# Fitting a minibinder to a DUF4911 protein

A glutamine near the end of a target helix is where we begin. It can both donate and accept hydrogen bonds, and side chains from two binder helices gather around it. The target is a DUF4911 domain-containing protein from Candidatus Binatus sp. Every structure and outcome here is a computed prediction, and nothing comes from a bench experiment.

Target sequence: MSKRPPSIDSMLIAIPPEQIVLFKSIVESYDNLATLRTEDPTRHHLRIYFSADSRAEVEAMMASLAAQFTIERIGEG

Our starting 92-residue minibinder: SKKKLKKKLKKIVDDIYKGKDEKEIEKKLKEALEEEFKDDKSIKKALRIALKILDEAGEKAEKSGDEKEKKNYQKVRSIFVKVLNNLLKAYQ

In silico complex, binder last:
């Protein structure tokens, strides 16, 4: 019972609505790396959930995607 | 390996740089990609190859510092994103 469960991190982003479908499809192409949820559909806010152990890989993915997508980071979870 | 797809996409990028007709480019790009839009596994691979192509074009434009190369990259990106979105919507 003393084993610590993995921590879950998140980040909140805004993406232009016309880019969301492709962005989501690409993020989901990274097997078991991150899960996306719509936070506020009227503001096109998405929350990305991931294991804290995966933060470095998620940050690398987001940096790569920033070259192709208009991503506004609004907050961290 | 999707070496054949990557070669086709690189040729299409070159056609864009040469200023060929945009509607013909979109048709060629759609034809090259649509055969991969048969199942989720093939789509994931095609998306990752397309992203790599865009990253390479963007890196070239950044290293050159040339406004023409930046415009070429933006055109490549615009066309690729448009065609990929249309294929994803049709696949559903």
């Amino acid at each position: 019972m003393s084993k610590r469960p993995p921590s879950i991190d998140s980040m909140l982003i805004a993406i232009p609505p016309e880019q969301i479908v492709l962005f989501k499809s690409i993020v989901e192409s990274y097997d078991n790396l991150a899960t996306l949820r719509t936070e506020d559909p009227t503001r096109h806010h998405l929350r990305i959930y991931f294991s804290a152990d995966s933060r470095a890989e998620v940050e690398a993915m987001m940096a790569s995607l920033a070259a192709q997508f208009t991503i506004e980071r609004i907050g961290e979870g | 390996s999707k070496k054949k797809l990557k070669k086709k996409l690189k040729k299409i990028v070159d056609d864009i740089y040469k200023g060929k007709d945009e509607k013909e480019i979109e048709k060629k790009l759609k034809e090259a990609l649509e055969e991969e839009f048969k199942d989720d596994k093939s789509i994931k691979k095609a998306l990752r190859i397309a992203l790599k192509i865009l990253d390479e074009a963007g890196e070239k434009a950044e290293k050159s510092g040339d406004e023409k190369e930046k415009k070429n990259y933006q055109k490549v990106r615009s066309i690729f994103v448009k065609v990929l979105n249309n294929l994803l919507k049709a696949y559903q």

That glutamine is the target's Q68, surrounded by binder L51, L54 and D55 from helix 3, and Y73 and R77 from helix 4. Binder V81, L84 and L88 cover target L22, while binder K44 and R48 reach toward target S29, Y30 and D31.

Each mutant is built on, and compared with, the best design so far, which we call the reference. Swaps are always in the binder.

## G58K+R77K

With G58K+R77K, computed binding goes up. Glycine 58 has no steady contact, whereas lysine lies against target A67 and hydrogen-bonds to its backbone. K77 keeps the arginine's bond to the Q68 backbone, though binder L51 loses L65 and D55 loses S64. The new reach to A67 may help, but we cannot separate the swaps. Both enter the reference.

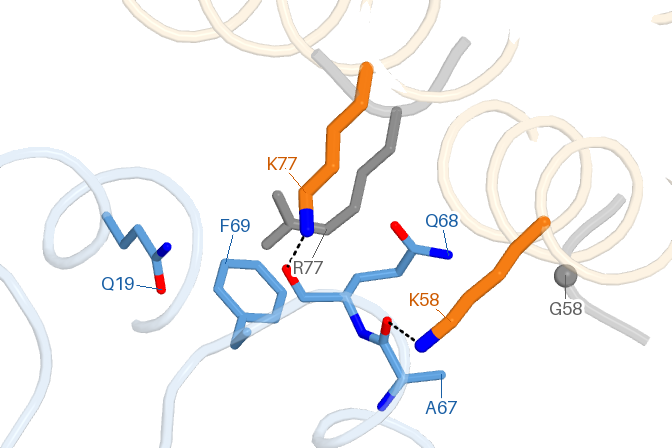
R77K and G58K near target A67, Q68 and F69, with old side chains gray, new ones orange and target residues blue. These views use one predicted model apiece and draw its polar contacts as dashes; the description keeps to bonds found in a majority of the models.

## K77Q

K77Q is expected to be a much weaker binder. The lysine rests against target Q68 and bonds to its backbone; with glutamine, no reliable pose emerges. Perhaps a shorter, neutral side chain serves that backbone less well. We keep K77.

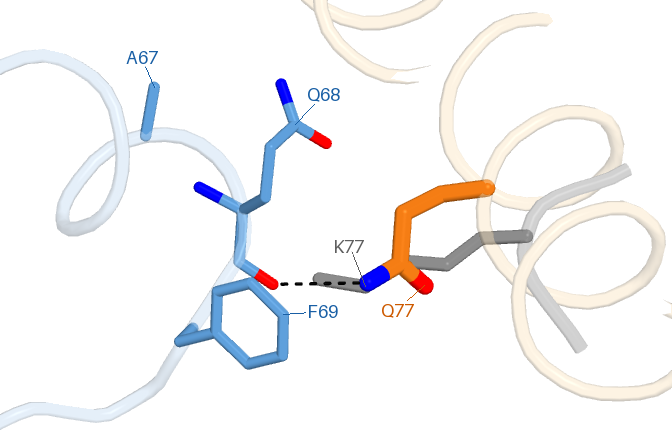
K77Q beside target A67, Q68 and F69.

## L54I+L88W

Computed binding drops sharply for L54I+L88W. In the reference, L54 touches target Q68 and L88 covers V21, L22 and S25, but the mutant cannot be placed with confidence. Either isoleucine's branching or tryptophan's bulk could be responsible, and we take neither.

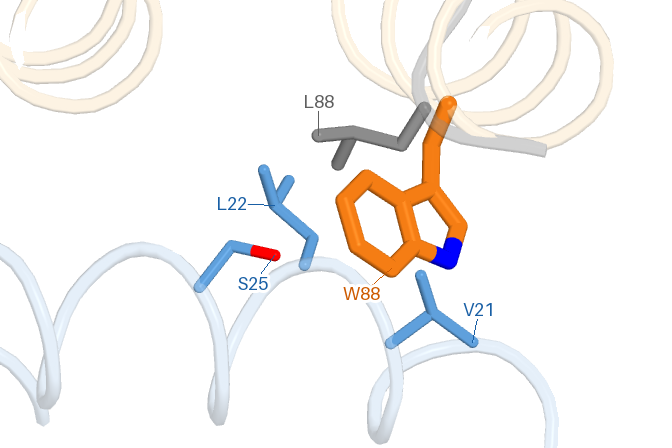
L88W near target V21, L22 and S25, with the mutant laid onto the reference pose.

## V81F

V81F is expected to be a stronger binder. Valine touches only target L22, while the phenyl ring also reaches Q19, Q68 and F69, and binder Y73 settles against Q68. The larger nonpolar group seems to bridge the two sides of the site. F81 joins the reference.

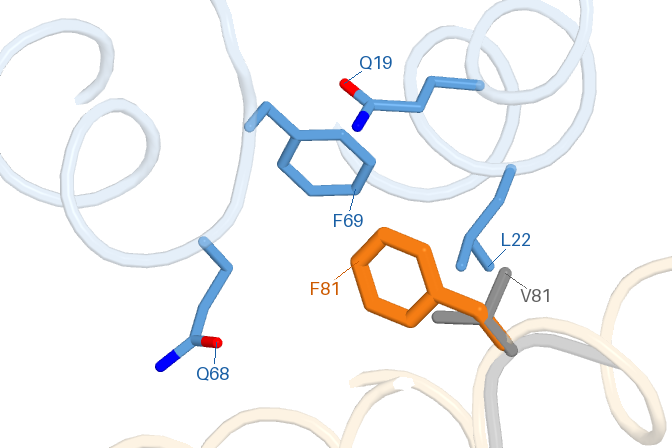
V81F among target Q19, L22, Q68 and F69.

## L54V+K77Q

For L54V+K77Q, computed binding goes far down. V54 only grazes target Q68, losing the leucine's packing and backbone hydrogen bond. Q77 bonds to the side chain of Q68 instead of its backbone. Binder R48 gains a bond to the S29 backbone, but L47 loses I26, L51 loses Q68, and K58 loses its bond to A67. Since K77Q fares badly alone, we cannot single out the valine. The reference stands.

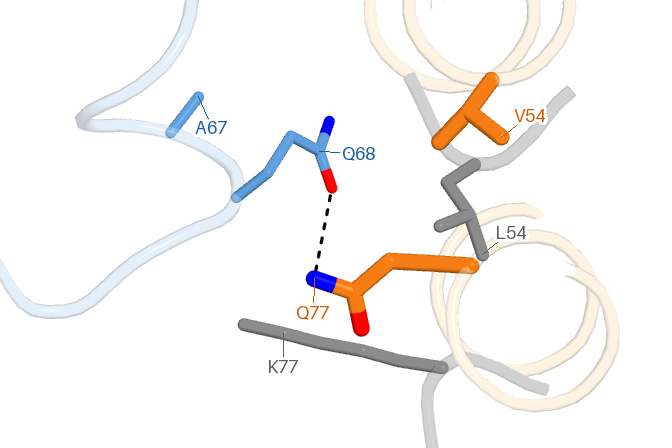
K77Q and L54V beside target A67 and Q68.

## Y73F+L88Y

Y73F+L88Y is predicted to bind much more weakly, and yields no trustworthy pose. Phenylalanine lacks the hydroxyl with which Y73 can bond to target Q68, and tyrosine puts a large ring where L88 meets V21, L22 and S25. Either could matter; both are dropped.

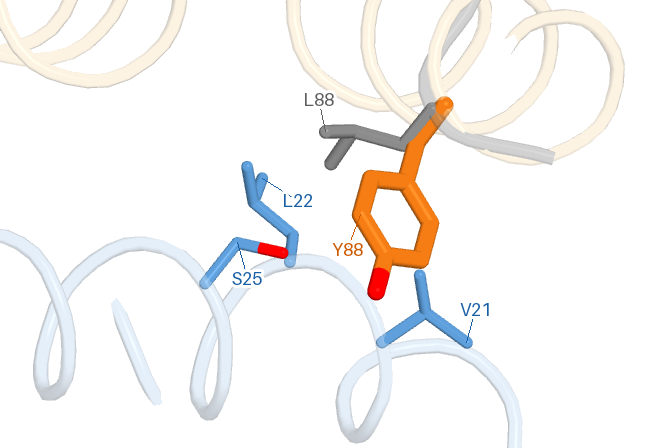
L88Y by target V21, L22 and S25, shown with the mutant superimposed on the reference pose.

## D55N

D55N raises computed binding. Aspartate bonds only to target Q68, while asparagine keeps that bond and engages both the side chain and backbone of S64. The likely reason is that an amide can donate to a backbone carbonyl, which a carboxylate cannot. Although binder F81 loses Q19, N55 goes into the reference.

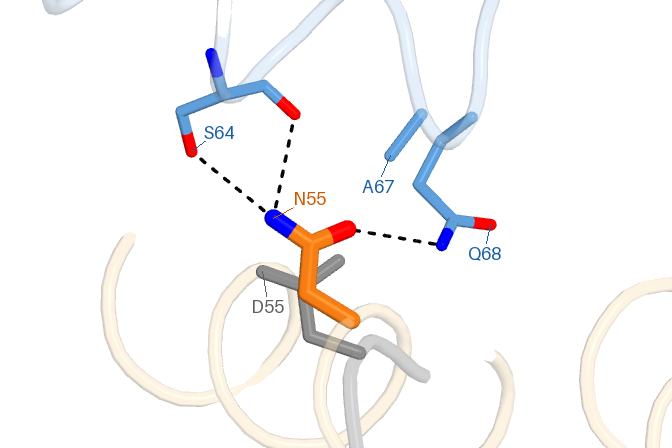
D55N with target S64, A67 and Q68.

## K58R+K77H

We expect a weaker binder from K58R+K77H. R58 still touches target A67 and bonds to its backbone, and H77 does likewise at Q68. The contacts therefore don't explain the decline, nor tell us which swap causes it. Both lysines stay.

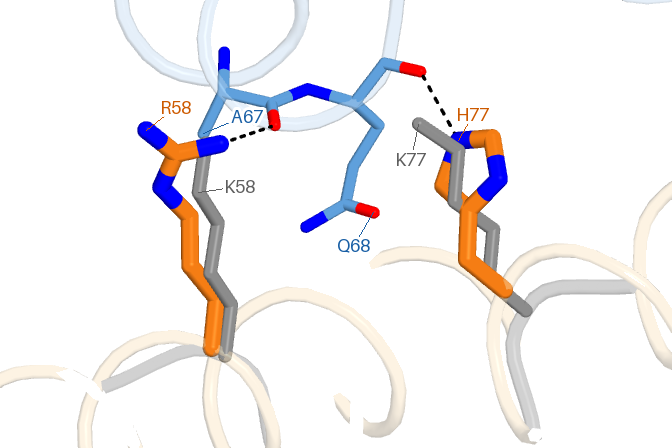
K58R and K77H next to target A67 and Q68.

## L88T

Computed binding goes down with L88T. Leucine sits snugly against target V21, L22 and S25, which the smaller, more polar threonine scarcely reaches; binder Y73 also loses its packing against Q68. This largely nonpolar patch appears to need more cover, so L88 remains.

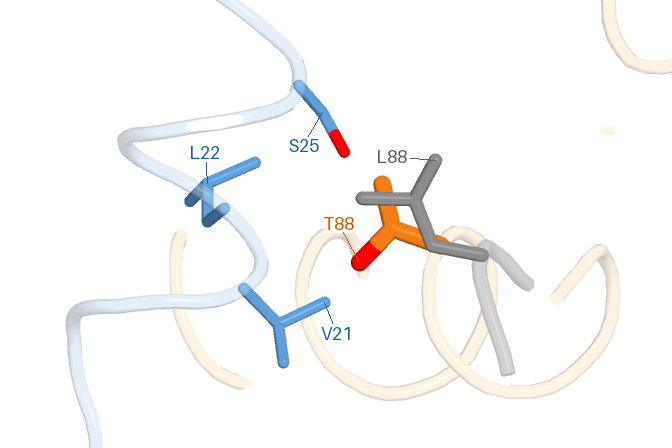
L88T facing target V21, L22 and S25.

## L51Y

L51Y is expected to be a far weaker binder. Tyrosine keeps the leucine's contacts with target L65 and Q68, adds I26, and hydrogen-bonds to S64 and the L65 backbone. But look at its neighbours: binder L47 loses I26, R48 loses Y30, and N55 loses the S64 backbone. The ring may be gaining contacts at their expense. We retain leucine.

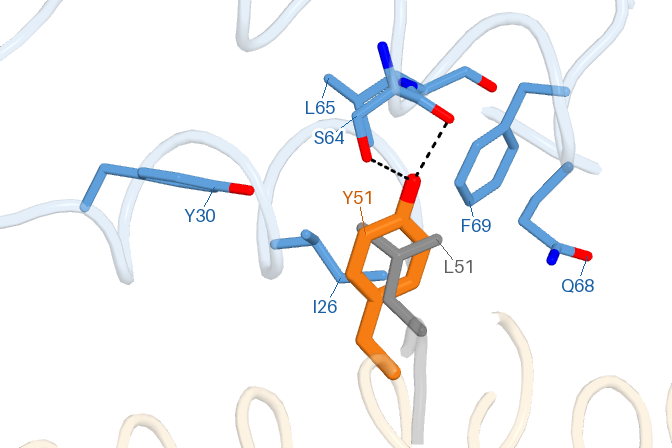
L51Y amid target I26, Y30, S64, L65, Q68 and F69.

## N85W

With N85W, computed binding falls steeply. Asparagine only brushes target E18, V21 and L22, whereas tryptophan makes firm contact with V21. That contact doesn't account for the loss, though the bulky ring may fit this edge poorly. N85 stays.

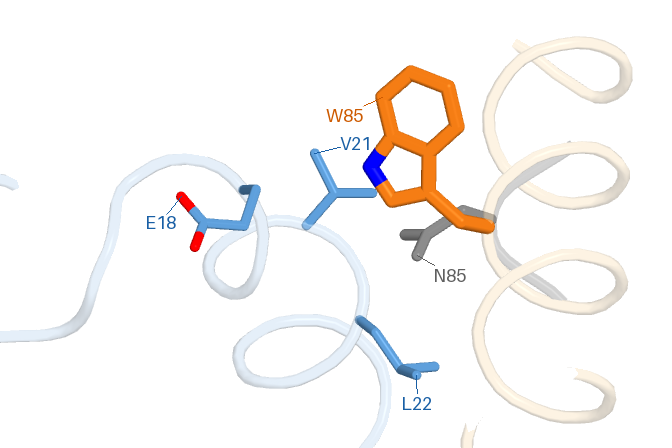
N85W near target E18, V21 and L22.

## F81Y

F81Y sends computed binding far down, leaving no convincing pose. Phenylalanine lies against target L22, Q68 and F69, and tyrosine adds just a hydroxyl. Burying that polar group without a partner could be costly. The reference keeps F81.

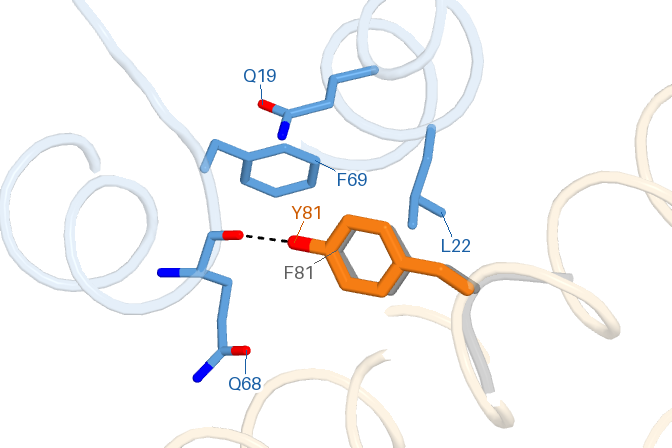
F81Y with target Q19, L22, Q68 and F69.

## R48F

A much weaker binder is predicted for R48F. The ring still touches target S29 and Y30, but cannot make the hydrogen bond that arginine forms with the S29 backbone in the reference. Binder N55 also loses the S64 backbone. A donor seems valuable here, and we keep R48.

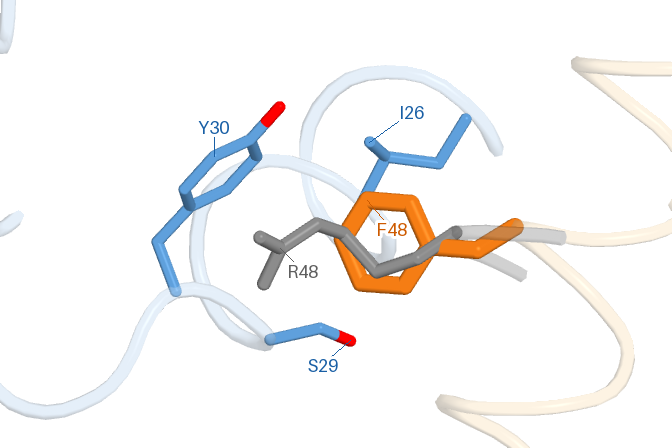
R48F beside target I26, S29 and Y30.

## Y17F

Computed binding goes up with Y17F. Neither residue at this helix 1 position steadily touches the target, and elsewhere binder Y73 loses its packing against Q68 and L88 loses V21. The contacts offer no explanation, though an effect within the binder's own fold is possible. F17 is carried forward.

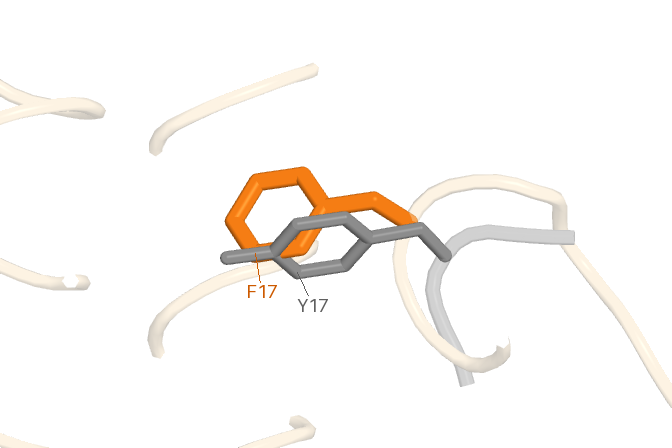
Y17F, with no target residue close enough to draw.

## S42G

S42G leaves computed binding about level. Neither serine nor glycine at this helix 3 position makes a lasting target contact, which fits the outcome. We stay with serine.

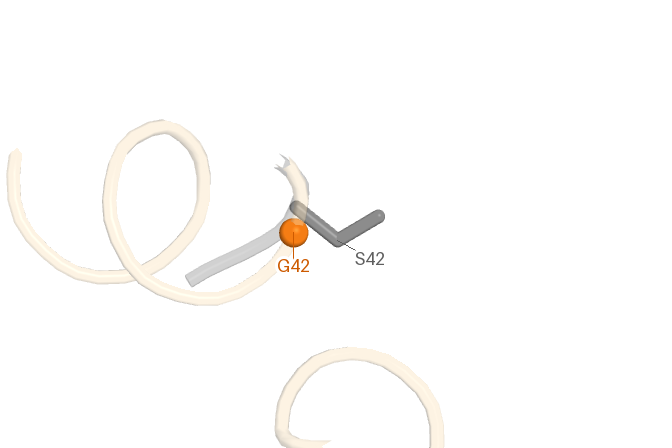
S42G, with no target residue near enough to appear.

## F81I

F81I is expected to bind about as well as the reference. Isoleucine keeps target L22 but gives up Q68 and F69, so the ring's wider reach is apparently not essential. With nothing gained, F81 remains.

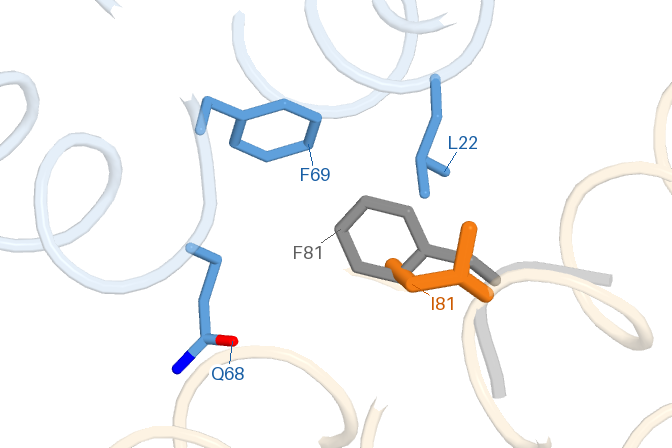
F81I near target L22, Q68 and F69.

## F81L

For F81L, computed binding goes down. Leucine loses target F69 and only skims L22 and Q68. It is the same size as isoleucine, so shape, and a firm seat against L22, probably matter. We keep phenylalanine.

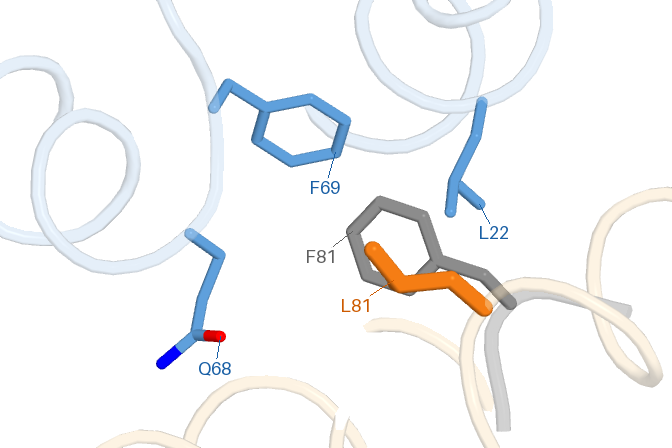
F81L alongside target L22, Q68 and F69.

## The resulting design

The best design overall carries Y17F+D55N+G58K+R77K+V81F. Its interface is confidently modelled, and it is expected to be a far stronger binder than the start.

Final sequence: SKKKLKKKLKKIVDDIFKGKDEKEIEKKLKEALEEEFKDDKSIKKALRIALKILNEAKEKAEKSGDEKEKKNYQKVKSIFFKVLNNLLKAYQ

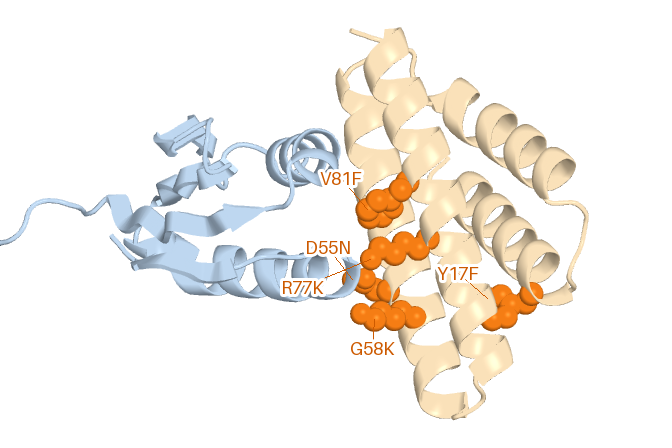
The whole final complex, with the target pale blue, the binder pale orange and side chains that differ from the start as orange spheres.

## What this target wants

Around target S64, A67 and Q68, the predictions favor hydrogen-bond donors that reach the backbone: asparagine at binder position 55, and lysines at 58 and 77, which arrive as a pair. Binder L54 and Y73 complete the setting for Q68, though neither is tested alone.

Over target L22, they favor well-fitted nonpolar side chains: phenylalanine or isoleucine at 81 and leucine at 88, with the untested L84 alongside. Leucine also suits 51, against target L65 and Q68. At the far end, binder R48 bonds to the S29 backbone, and the unchanged K44 forms a salt bridge with target D31. Away from the interface, binder F17 is preferred for unclear reasons.

The predictions argue against glutamine at 77, tyrosine or leucine at 81, threonine at 88, and the aromatic rings tried at 48, 51 and 85. A swap that adds contacts can still lower computed binding, so always check what its neighbours lose.